# Substitutions in a nanobody designed against Plesiomonas ApaG

The target is protein ApaG from Plesiomonas.

Target sequence: MQEPTEQARVAVSVEVQPAYVEAQSAPELARFVFTYTVTLHNQSALTLQLRRRYWLLTDANGQQTDIEGEGVVGEQPVLAPGSCYRYTSGTVLPTPVGTLQGHYLMSTPDGHTYQVPIPVFRLAIPHLIQ

Starting nanobody (VHH), numbered sequentially along the chain: QVQLQESGGGLVQPGGSLRLSCAASGSIFSILSMGWYRQAPGKQRELVAAILSSGTTGYADSVKGRFTISRDNAKNTVYLQMNSLKPEDTAVYYCTALRAVDLGLYWGQGTQVTVSS

Predicted starting complex, target first:
């Protein structure tokens, strides 16, 4: 690690654990349902409130779907410096593999906004590559 | 919570057509998929058509080429156009919606489709 930068002072890490949901999927009708569990860790010195989410879903055919909305799972959590927030939500693909990526829009109490990137991660049914 | 209101069922001769409608209301912004299940007397429910939030559609082999699912986003309504109906299509048809937040599968009350010669 590196010199501190302006981004390091507002740093929020995003970790995502996806899982396939067999019970709600119907592969014969091209419906592949996944959960993703997100852990946000506010590593900055700022109090940040998650305001909006943006996701880009890409299927195995390269078709992309934009998903945008206020908050996550009906909440706009406030993350104090050093705190964590975890939530789980779902998504659907028409193919057995694809990717998700995106960002959150977060704000400070004084109204400054920051985009927090979500690194791309893979969605895949189990045992696809045995 | 999602409320689903079906309409369009009825009695039709073999070879005929029907269009089912399903209007969705309530917490509809996080719907991942809508679809139609059917259940014939003495049989298990089966998913016959689905449309994903992306617009991608899928069909059971028994209805491919005869049934078409479509969506009108302005009315929050999905349709099932059923052509070339056969007696084996006789069933109660249920509209369903799958929500992202709880992965809950929500069901309408069902509408009867009867195809009789």
């Amino acid at each position: 690690m590196q010199e501190p930068t302006e981004q390091a002072r507002v740093a929020v890490s995003v970790e995502v654990q996806p899982a396939y949901v067999e019970a709600q999927s119907a592969p014969e009708l091209a419906r592949f349902v996944f959960t993703y569990t997100v852990t946000l860790h506010n590593q900055s010195a700022l109090t940040l409130q998650l305001r909006r989410r943006y996701w880009l879903l890409t299927d195995a055919n390269g078709q992309q779907t934009d998903i945008e909305g206020e908050g996550v799972v009906g909440e706009q959590p406030v993350l104090a410096p050093g705190s964590c927030y975890r939530y789980t939500s779902g998504t659907v693909l028409p193919t057995p593999v694809g990717t998700l990526q995106g960002h959150y829009l977060m704000s400070t109490p004084d109204g400054h906004t920051y985009q927090v990137p979500i690194p791309v991660f893979r969605l895949a049914i189990p045992h696809l590559i045995q | 919570q999602v409320q689903l209101q079906e309409s369009g069922g009825g009695l039709v001769q073999p070879g005929g057509s029907l269009r089912l409608s399903c209007a969705a209301s309530g917490s509809i912004f996080s719907i991942l998929s809508m679809g139609w299940y059917r259940q014939a007397p003495g049989k298990q429910r089966e998913l016959v058509a689905a449309i994903l939030s992306s617009g991608t559609t899928g069909y059971a082999d028994s209805v491919k080429g005869r049934f078409t699912i479509s969506r009108d986003n302005a009315k929050n309504t999905v349709y099932l156009q059923m052509n070339s109906l056969k007696p084996e299509d006789t069933a109660v048809y249920y509209c369903t919606a799958l929500r992202a937040v709880d992965l809950g599968l929500y069901w309408g009350q069902g509408t009867q489709v009867t195809v009789s010669s």

All structures and effects described here are computed, and none comes from a binding measurement.

## Round 1: S53R

The substitution S53R replaces a CDR2 serine that only grazes V92, on a strand of the target. Predicted binding is essentially unchanged, and the starting sequence remains the best design so far.

The longer arginine reaches the target's I67 and lies against it. Burying part of a flexible, charged side chain carries a cost, which may cancel whatever the new contact offers.

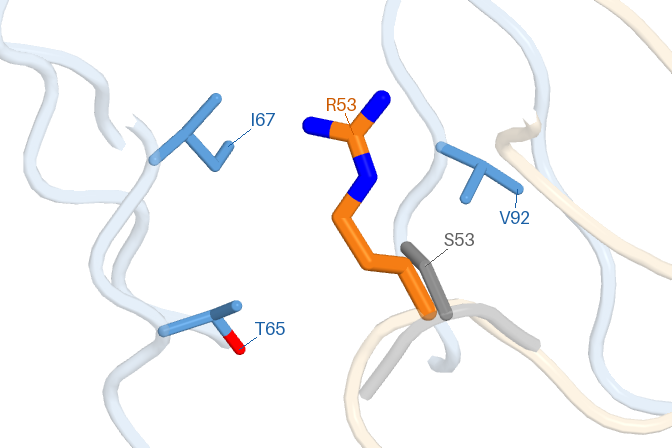
S53R near target residues T65, I67 and V92, with the old side chain in gray, the new one in orange and the target's residues in blue. Throughout, dashed lines are the polar contacts of just the one model drawn; only those that persist from model to model count as bonds in the text.

## Round 2: L98H

In CDR3, L98 rests against the target's Q24, in a helix, and V33, in a strand. With L98H the nanobody is much less likely to bind, by the model, and leucine is retained.

The variant cannot be placed on the target with confidence, so no new contacts can be assigned. Histidine is flat and polar, and it probably makes a poor replacement for an aliphatic group that fits against valine and the hydrocarbon part of glutamine.

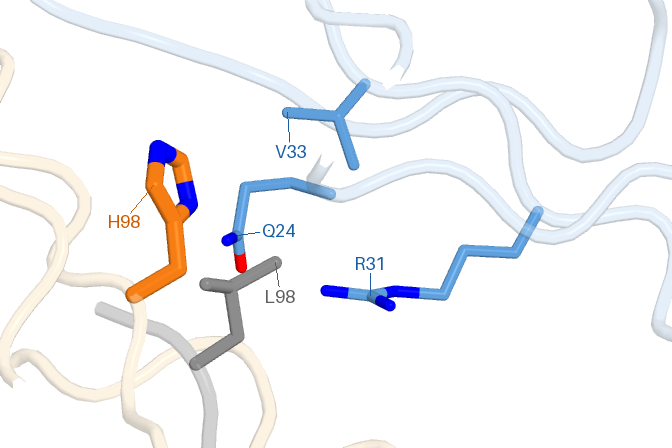
L98H with target residues Q24, R31 and V33.

## Round 3: L32R

L32R alters a CDR1 leucine that covers the target's strand segment G90, T91 and V92. Predicted affinity falls sharply, and the substitution is discarded.

No reliable binding geometry emerges. Because G90 has no side chain, it leaves room for a nonpolar group to sit close to the strand, beside V92. Arginine would bring extra length and a charge to this patch, which has no acidic residue to compensate for it.

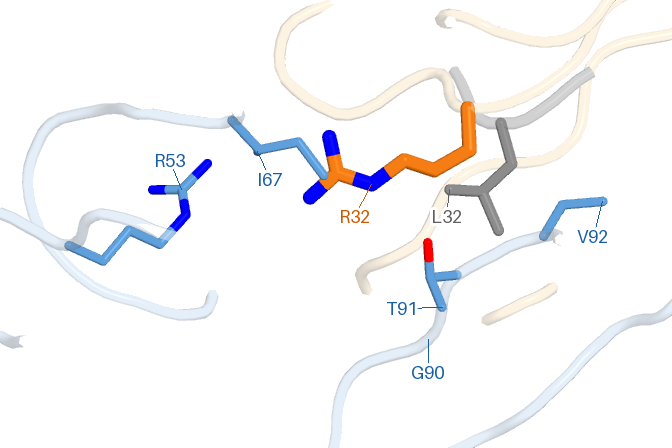
L32R with target residues R53, I67, G90, T91 and V92.

## Round 4: T56S

The binder's T56, in CDR2, sits against P94 in a target loop, and T56S removes its methyl group. Predicted binding is improved, making this variant the best design so far.

Serine keeps the contact with P94, while elsewhere the binder's L103 loses its contact with the target's V33. These changes do not explain the gain. One possibility is that a small, unbranched residue lets CDR2 settle more easily against the rigid proline ring.

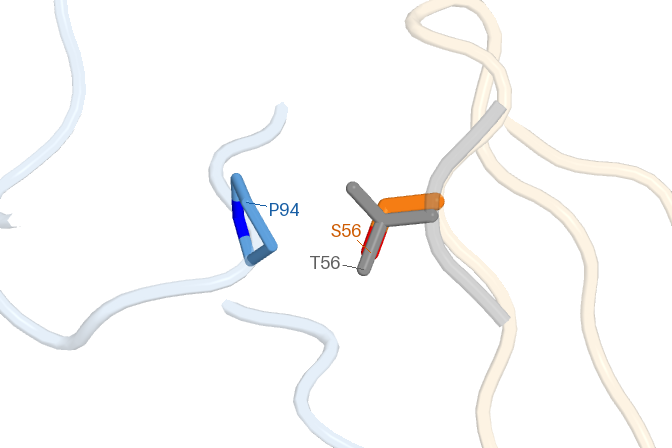
T56S beside target residue P94.

## Round 5: S54T/L105E

S54T/L105E changes two residues at the margin of the interface. S54 in CDR2 lightly touches the target's T65, and L105 in CDR3 lightly touches the target's Q24. Predicted affinity is higher than that of the T56S design, and both substitutions are carried forward.

T54 now brushes the target's L57, T65, V92 and P94, while E105 lies at the edge of Q24 and R31. The added methyl group of threonine may suit its largely nonpolar surroundings, and the glutamate may benefit from the positive charge of R31. All these contacts are faint, and the gain cannot be assigned to either substitution alone.

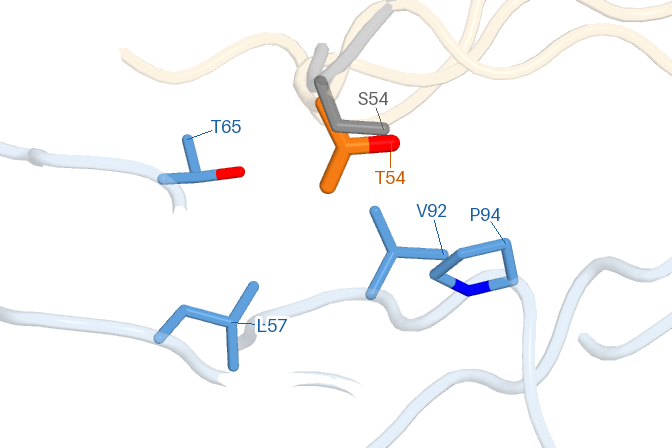
S54T with target residues L57, T65, V92 and P94.

## Round 6: G58R

G58, in CDR2 of the binder, makes only marginal contact with L29 in a target loop. The G58R variant is expected to be a far weaker binder than the best design so far, so glycine stays.

The model finds no convincing arrangement of the complex. A faint contact need not mean that there is free space: glycine may be what allows the target loop to approach, in which case a long arginine would obstruct it.

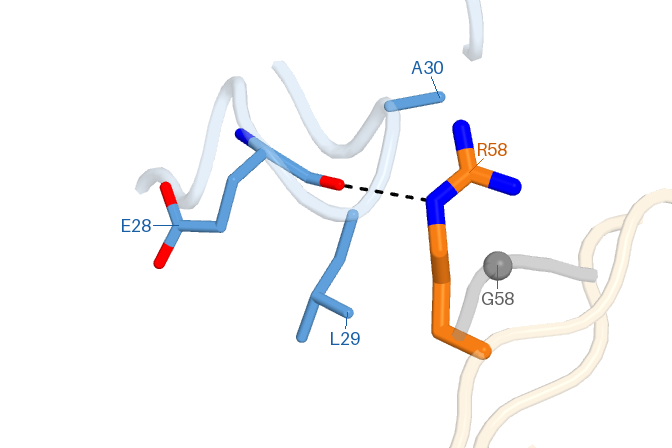
G58R with target residues E28, L29 and A30.

## Round 7: S33Q

S33Q lengthens a CDR1 side chain at a position that forms a hydrogen bond with the target's R31. Predicted binding is greatly reduced, and the serine is kept.

The position of the variant on the target is too uncertain to interpret. Glutamine can also form hydrogen bonds, but its polar group lies farther from the backbone. The interaction with R31 therefore seems to depend on the short reach of serine as well as its polarity.

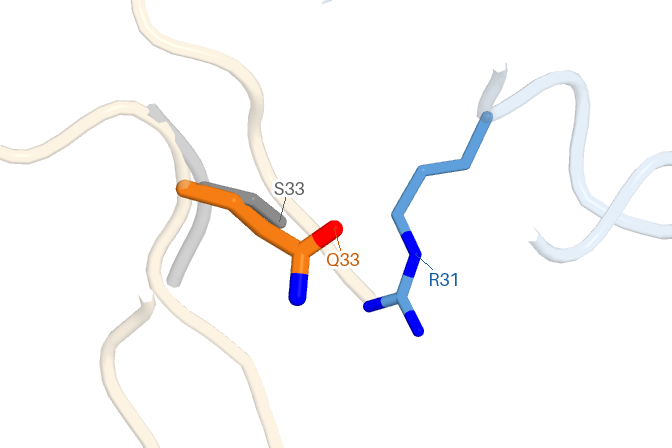
S33Q beside target residue R31.

## Round 8: T54A

T54A trims the CDR2 threonine that skims the target's L57, T65, V92 and P94. Predicted affinity is lower, and T54 remains in the design.

Alanine settles against T65 but gives up the other light contacts, and the binder's L103 no longer rests on the target's V21. This single substitution shows that the model prefers threonine to alanine here, perhaps because its branched side chain fills the space more fully. It does not establish which half of S54T/L105E produced the earlier gain.

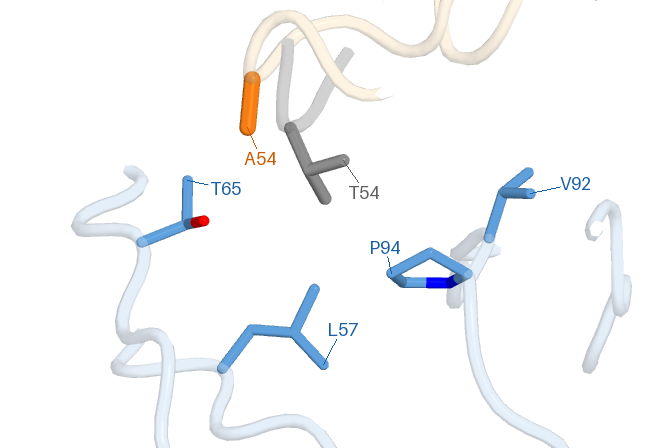
T54A with target residues L57, T65, V92 and P94.

## Round 9: T54L/A100R

T54L/A100R enlarges residues in CDR2 and CDR3. The binder's T54 has light contacts with the target's L57, T65, V92 and P94, while its A100 lies against the target's G90 and shares a backbone-to-backbone hydrogen bond with it. By the model, the double variant is far less likely to bind, and neither change is adopted.

No dependable complex is obtained. Backbone pairing requires the chains to come close, which an arginine at position 100 could prevent. Leucine might also crowd the space around position 54, and the two effects cannot be separated.

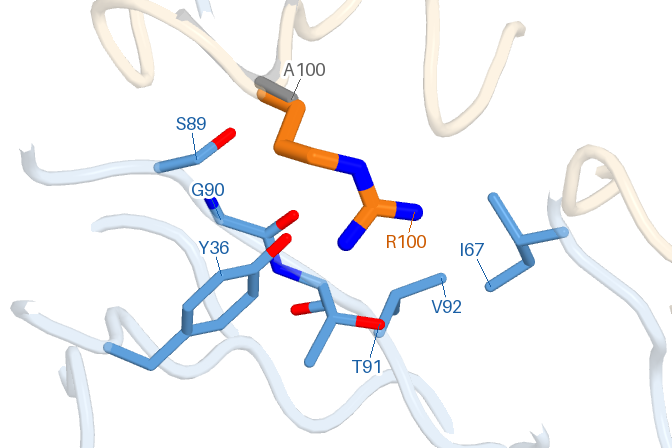
A100R, with the variant laid onto the earlier design's pose, among target residues Y36, I67, S89, G90, T91 and V92.

## Round 10: L103E

L103 in CDR3 nestles against the target's V21 and T35, and its backbone forms a hydrogen bond with the target's Q24. L103E causes a large drop in predicted affinity and is not retained.

The nanobody shifts on the target, leaving E103 with only a glancing contact to Q24. The backbone hydrogen bond between the binder's A100 and the target's G90 is also lost. A carboxylate is costly to bury against valine and threonine, and the wider disruption suggests that leucine helps hold CDR3 in position.

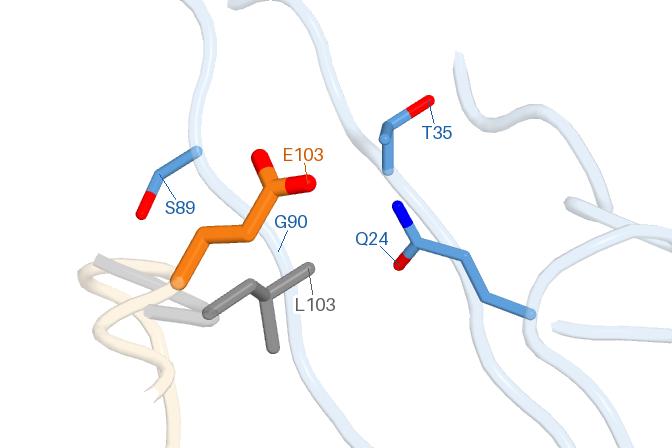
L103E, with the old binder laid onto the new pose, near target residues Q24, T35, S89 and G90.

## Round 11: G58P

G58P puts a proline in place of the CDR2 glycine that just reaches the target's L29. Predicted binding is strongly reduced relative to the best design so far, which keeps G58.

The model again gives no trustworthy placement. Proline adds bulk, restricts the backbone and removes an amide hydrogen. Together with G58R, this suggests that the position needs either the small size of glycine or its conformational freedom.

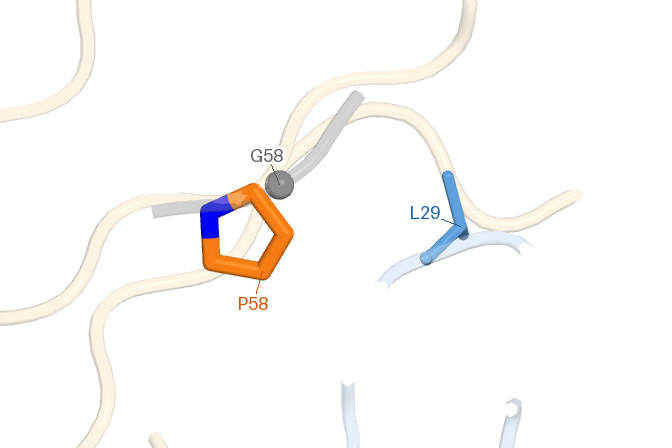
G58P beside target residue L29.

## Round 12: T54S/V101F

T54S/V101F returns position 54 to serine and introduces an aromatic ring into CDR3. Beforehand, the binder's T54 lightly contacts the target's L57, T65, V92 and P94, and its V101 grazes the target's V73 and T88. The variant is expected to be a much weaker binder, and both substitutions are dropped.

S54 lies against T65 and F101 against V73, but the nanobody moves and its L103 loses contact with the target's V21. The ring may gain its local contact at the expense of the overall fit. The loss of the threonine methyl group could also contribute, so phenylalanine cannot be singled out.

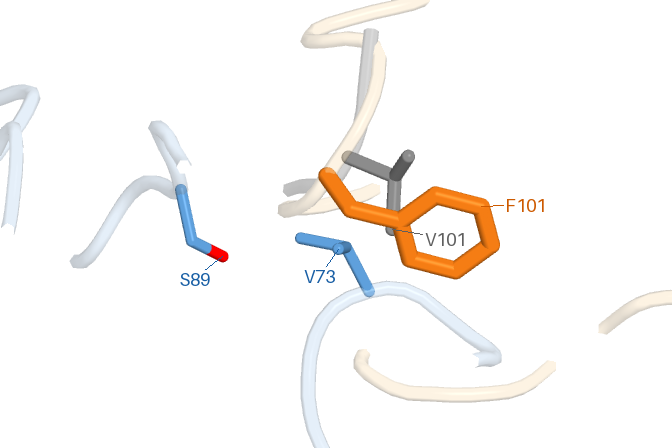
V101F with target residues V73 and S89.

## Round 13: S33A/S56I

In S33A/S56I, two binder serines become nonpolar. S33 in CDR1 is hydrogen-bonded to the target's R31, and S56 in CDR2 rests against the target's P94. Predicted affinity is much lower, so both serines are kept.

A33 has no hydroxyl group and stays only in weak contact with R31, while I56 still meets P94. Loss of the hydrogen bond is a plausible cause, in line with S33Q. Isoleucine also restores the branching that T56S removed, and either change or both could be responsible.

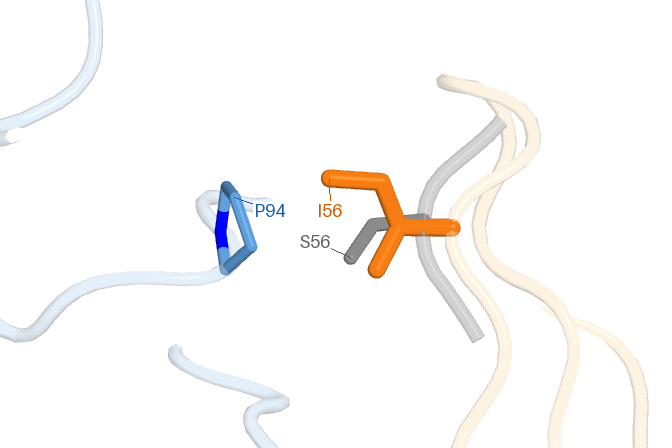
S56I beside target residue P94.

## Round 14: T54R/L103A

T54R/L103A enlarges a CDR2 side chain and shortens one in CDR3. The binder's T54 borders the target's L57, T65, V92 and P94, and its L103 contacts the target's V21 and T35, with a backbone hydrogen bond to Q24. Predicted binding is severely reduced, and the best design so far stands.

The modelled complex is too uncertain for contacts to be read. Alanine probably leaves the space beside V21 and T35 unfilled, while arginine brings bulk and charge to a mostly nonpolar site. Their individual contributions are unresolved.

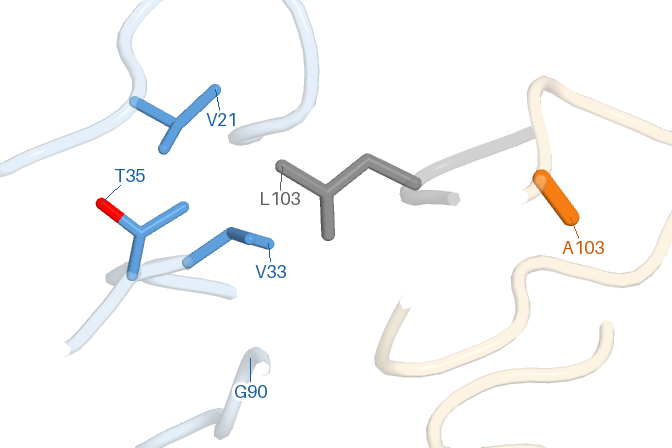
L103A, with the variant laid onto the earlier design's pose, near target residues V21, V33, T35 and G90.

## Round 15: L103P

L103P replaces the CDR3 leucine whose side chain meets the target's V21 and T35 and whose backbone bonds to Q24. Predicted affinity falls steeply, and L103 is retained.

No credible docking arrangement is found. Although proline is nonpolar, it lacks the reach of leucine and may distort the backbone that engages Q24. Taken with L103E, the result suggests that this site needs a sizeable hydrophobic side chain on an undistorted loop.

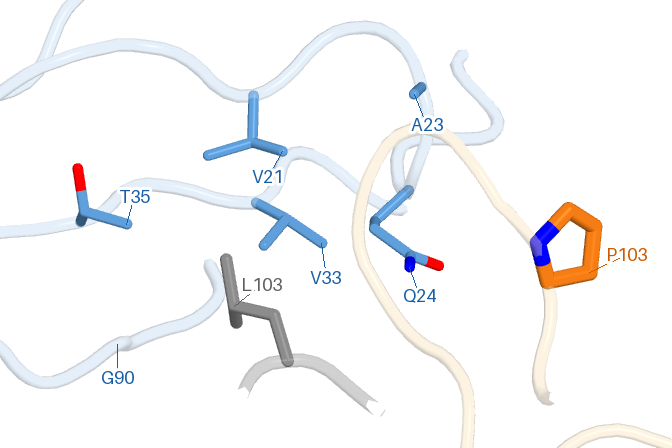
L103P, with the variant laid onto the earlier design's pose, near target residues V21, A23, Q24, V33, T35 and G90.

## Round 16: L98I

L98I exchanges the CDR3 leucine that lies against the target's Q24 and V33 for its isomer. Predicted affinity rises, and the variant becomes the best design so far.

I98 keeps the contact with Q24 but no longer rests on V33, so the contacts alone do not account for the improvement. Unlike histidine, isoleucine preserves the aliphatic character of the position, and its branching near the backbone may help steady CDR3.

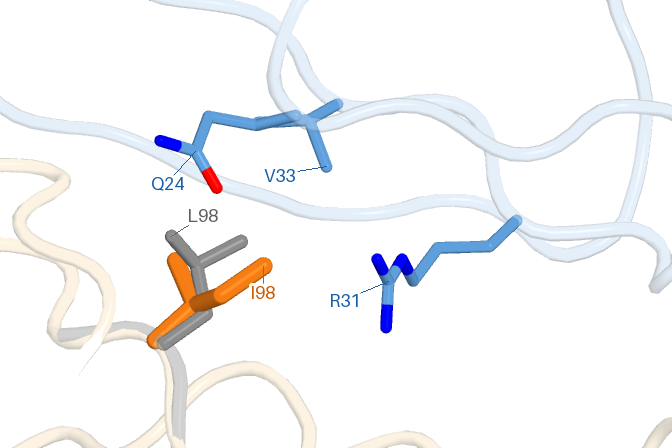
L98I with target residues Q24, R31 and V33.

## Final design

The best design overall carries S54T/T56S/L98I/L105E. It is expected to be a much stronger binder than the starting nanobody, and its interface is predicted with confidence.

Final sequence: QVQLQESGGGLVQPGGSLRLSCAASGSIFSILSMGWYRQAPGKQRELVAAILSTGSTGYADSVKGRFTISRDNAKNTVYLQMNSLKPEDTAVYYCTAIRAVDLGEYWGQGTQVTVSS

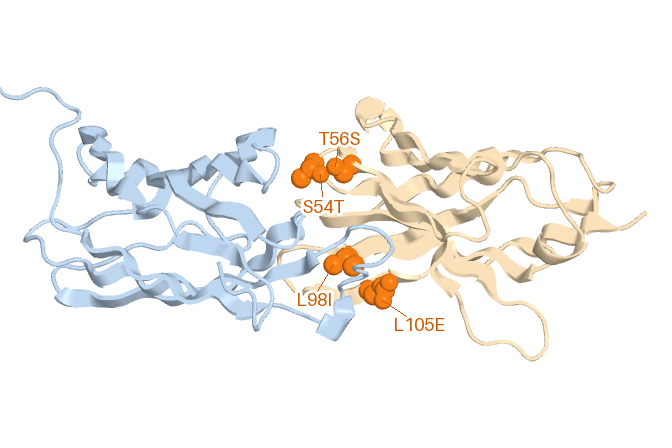
The final complex, with the target in pale blue, the binder in pale orange and the side chains that differ from the start as orange spheres.

## What the predictions favor against ApaG

The predictions favor aliphatic side chains fitted closely to the target's strands and nearby loops. The binder's L32 covers target residues G90 to V92, its L103 meets V21 and T35, and its I98 lies against Q24. The binder's L47 (against L29) and L52 (against R31, V92 and P94) also contribute contacts, although neither is varied. Hydrogen bonds join the binder's S33 to R31, its A100 backbone to G90, and its L103 backbone to Q24.

Elsewhere on the binder, the model favors small residues: serine at 33 and 56, threonine at 54 and glycine at 58. A100 and V101, which contacts the target's V73 in the final design, are best left compact, and E105 is compatible with the edge near R31, though the evidence for these three comes only from paired substitutions.

The changes to avoid are charge at binder positions 32 and 103, histidine at 98, glutamine at 33, arginine at 58, and proline at 58 or 103. A new contact does not by itself improve predicted binding, and the gains come mostly from small adjustments of side-chain shape that preserve the existing fit.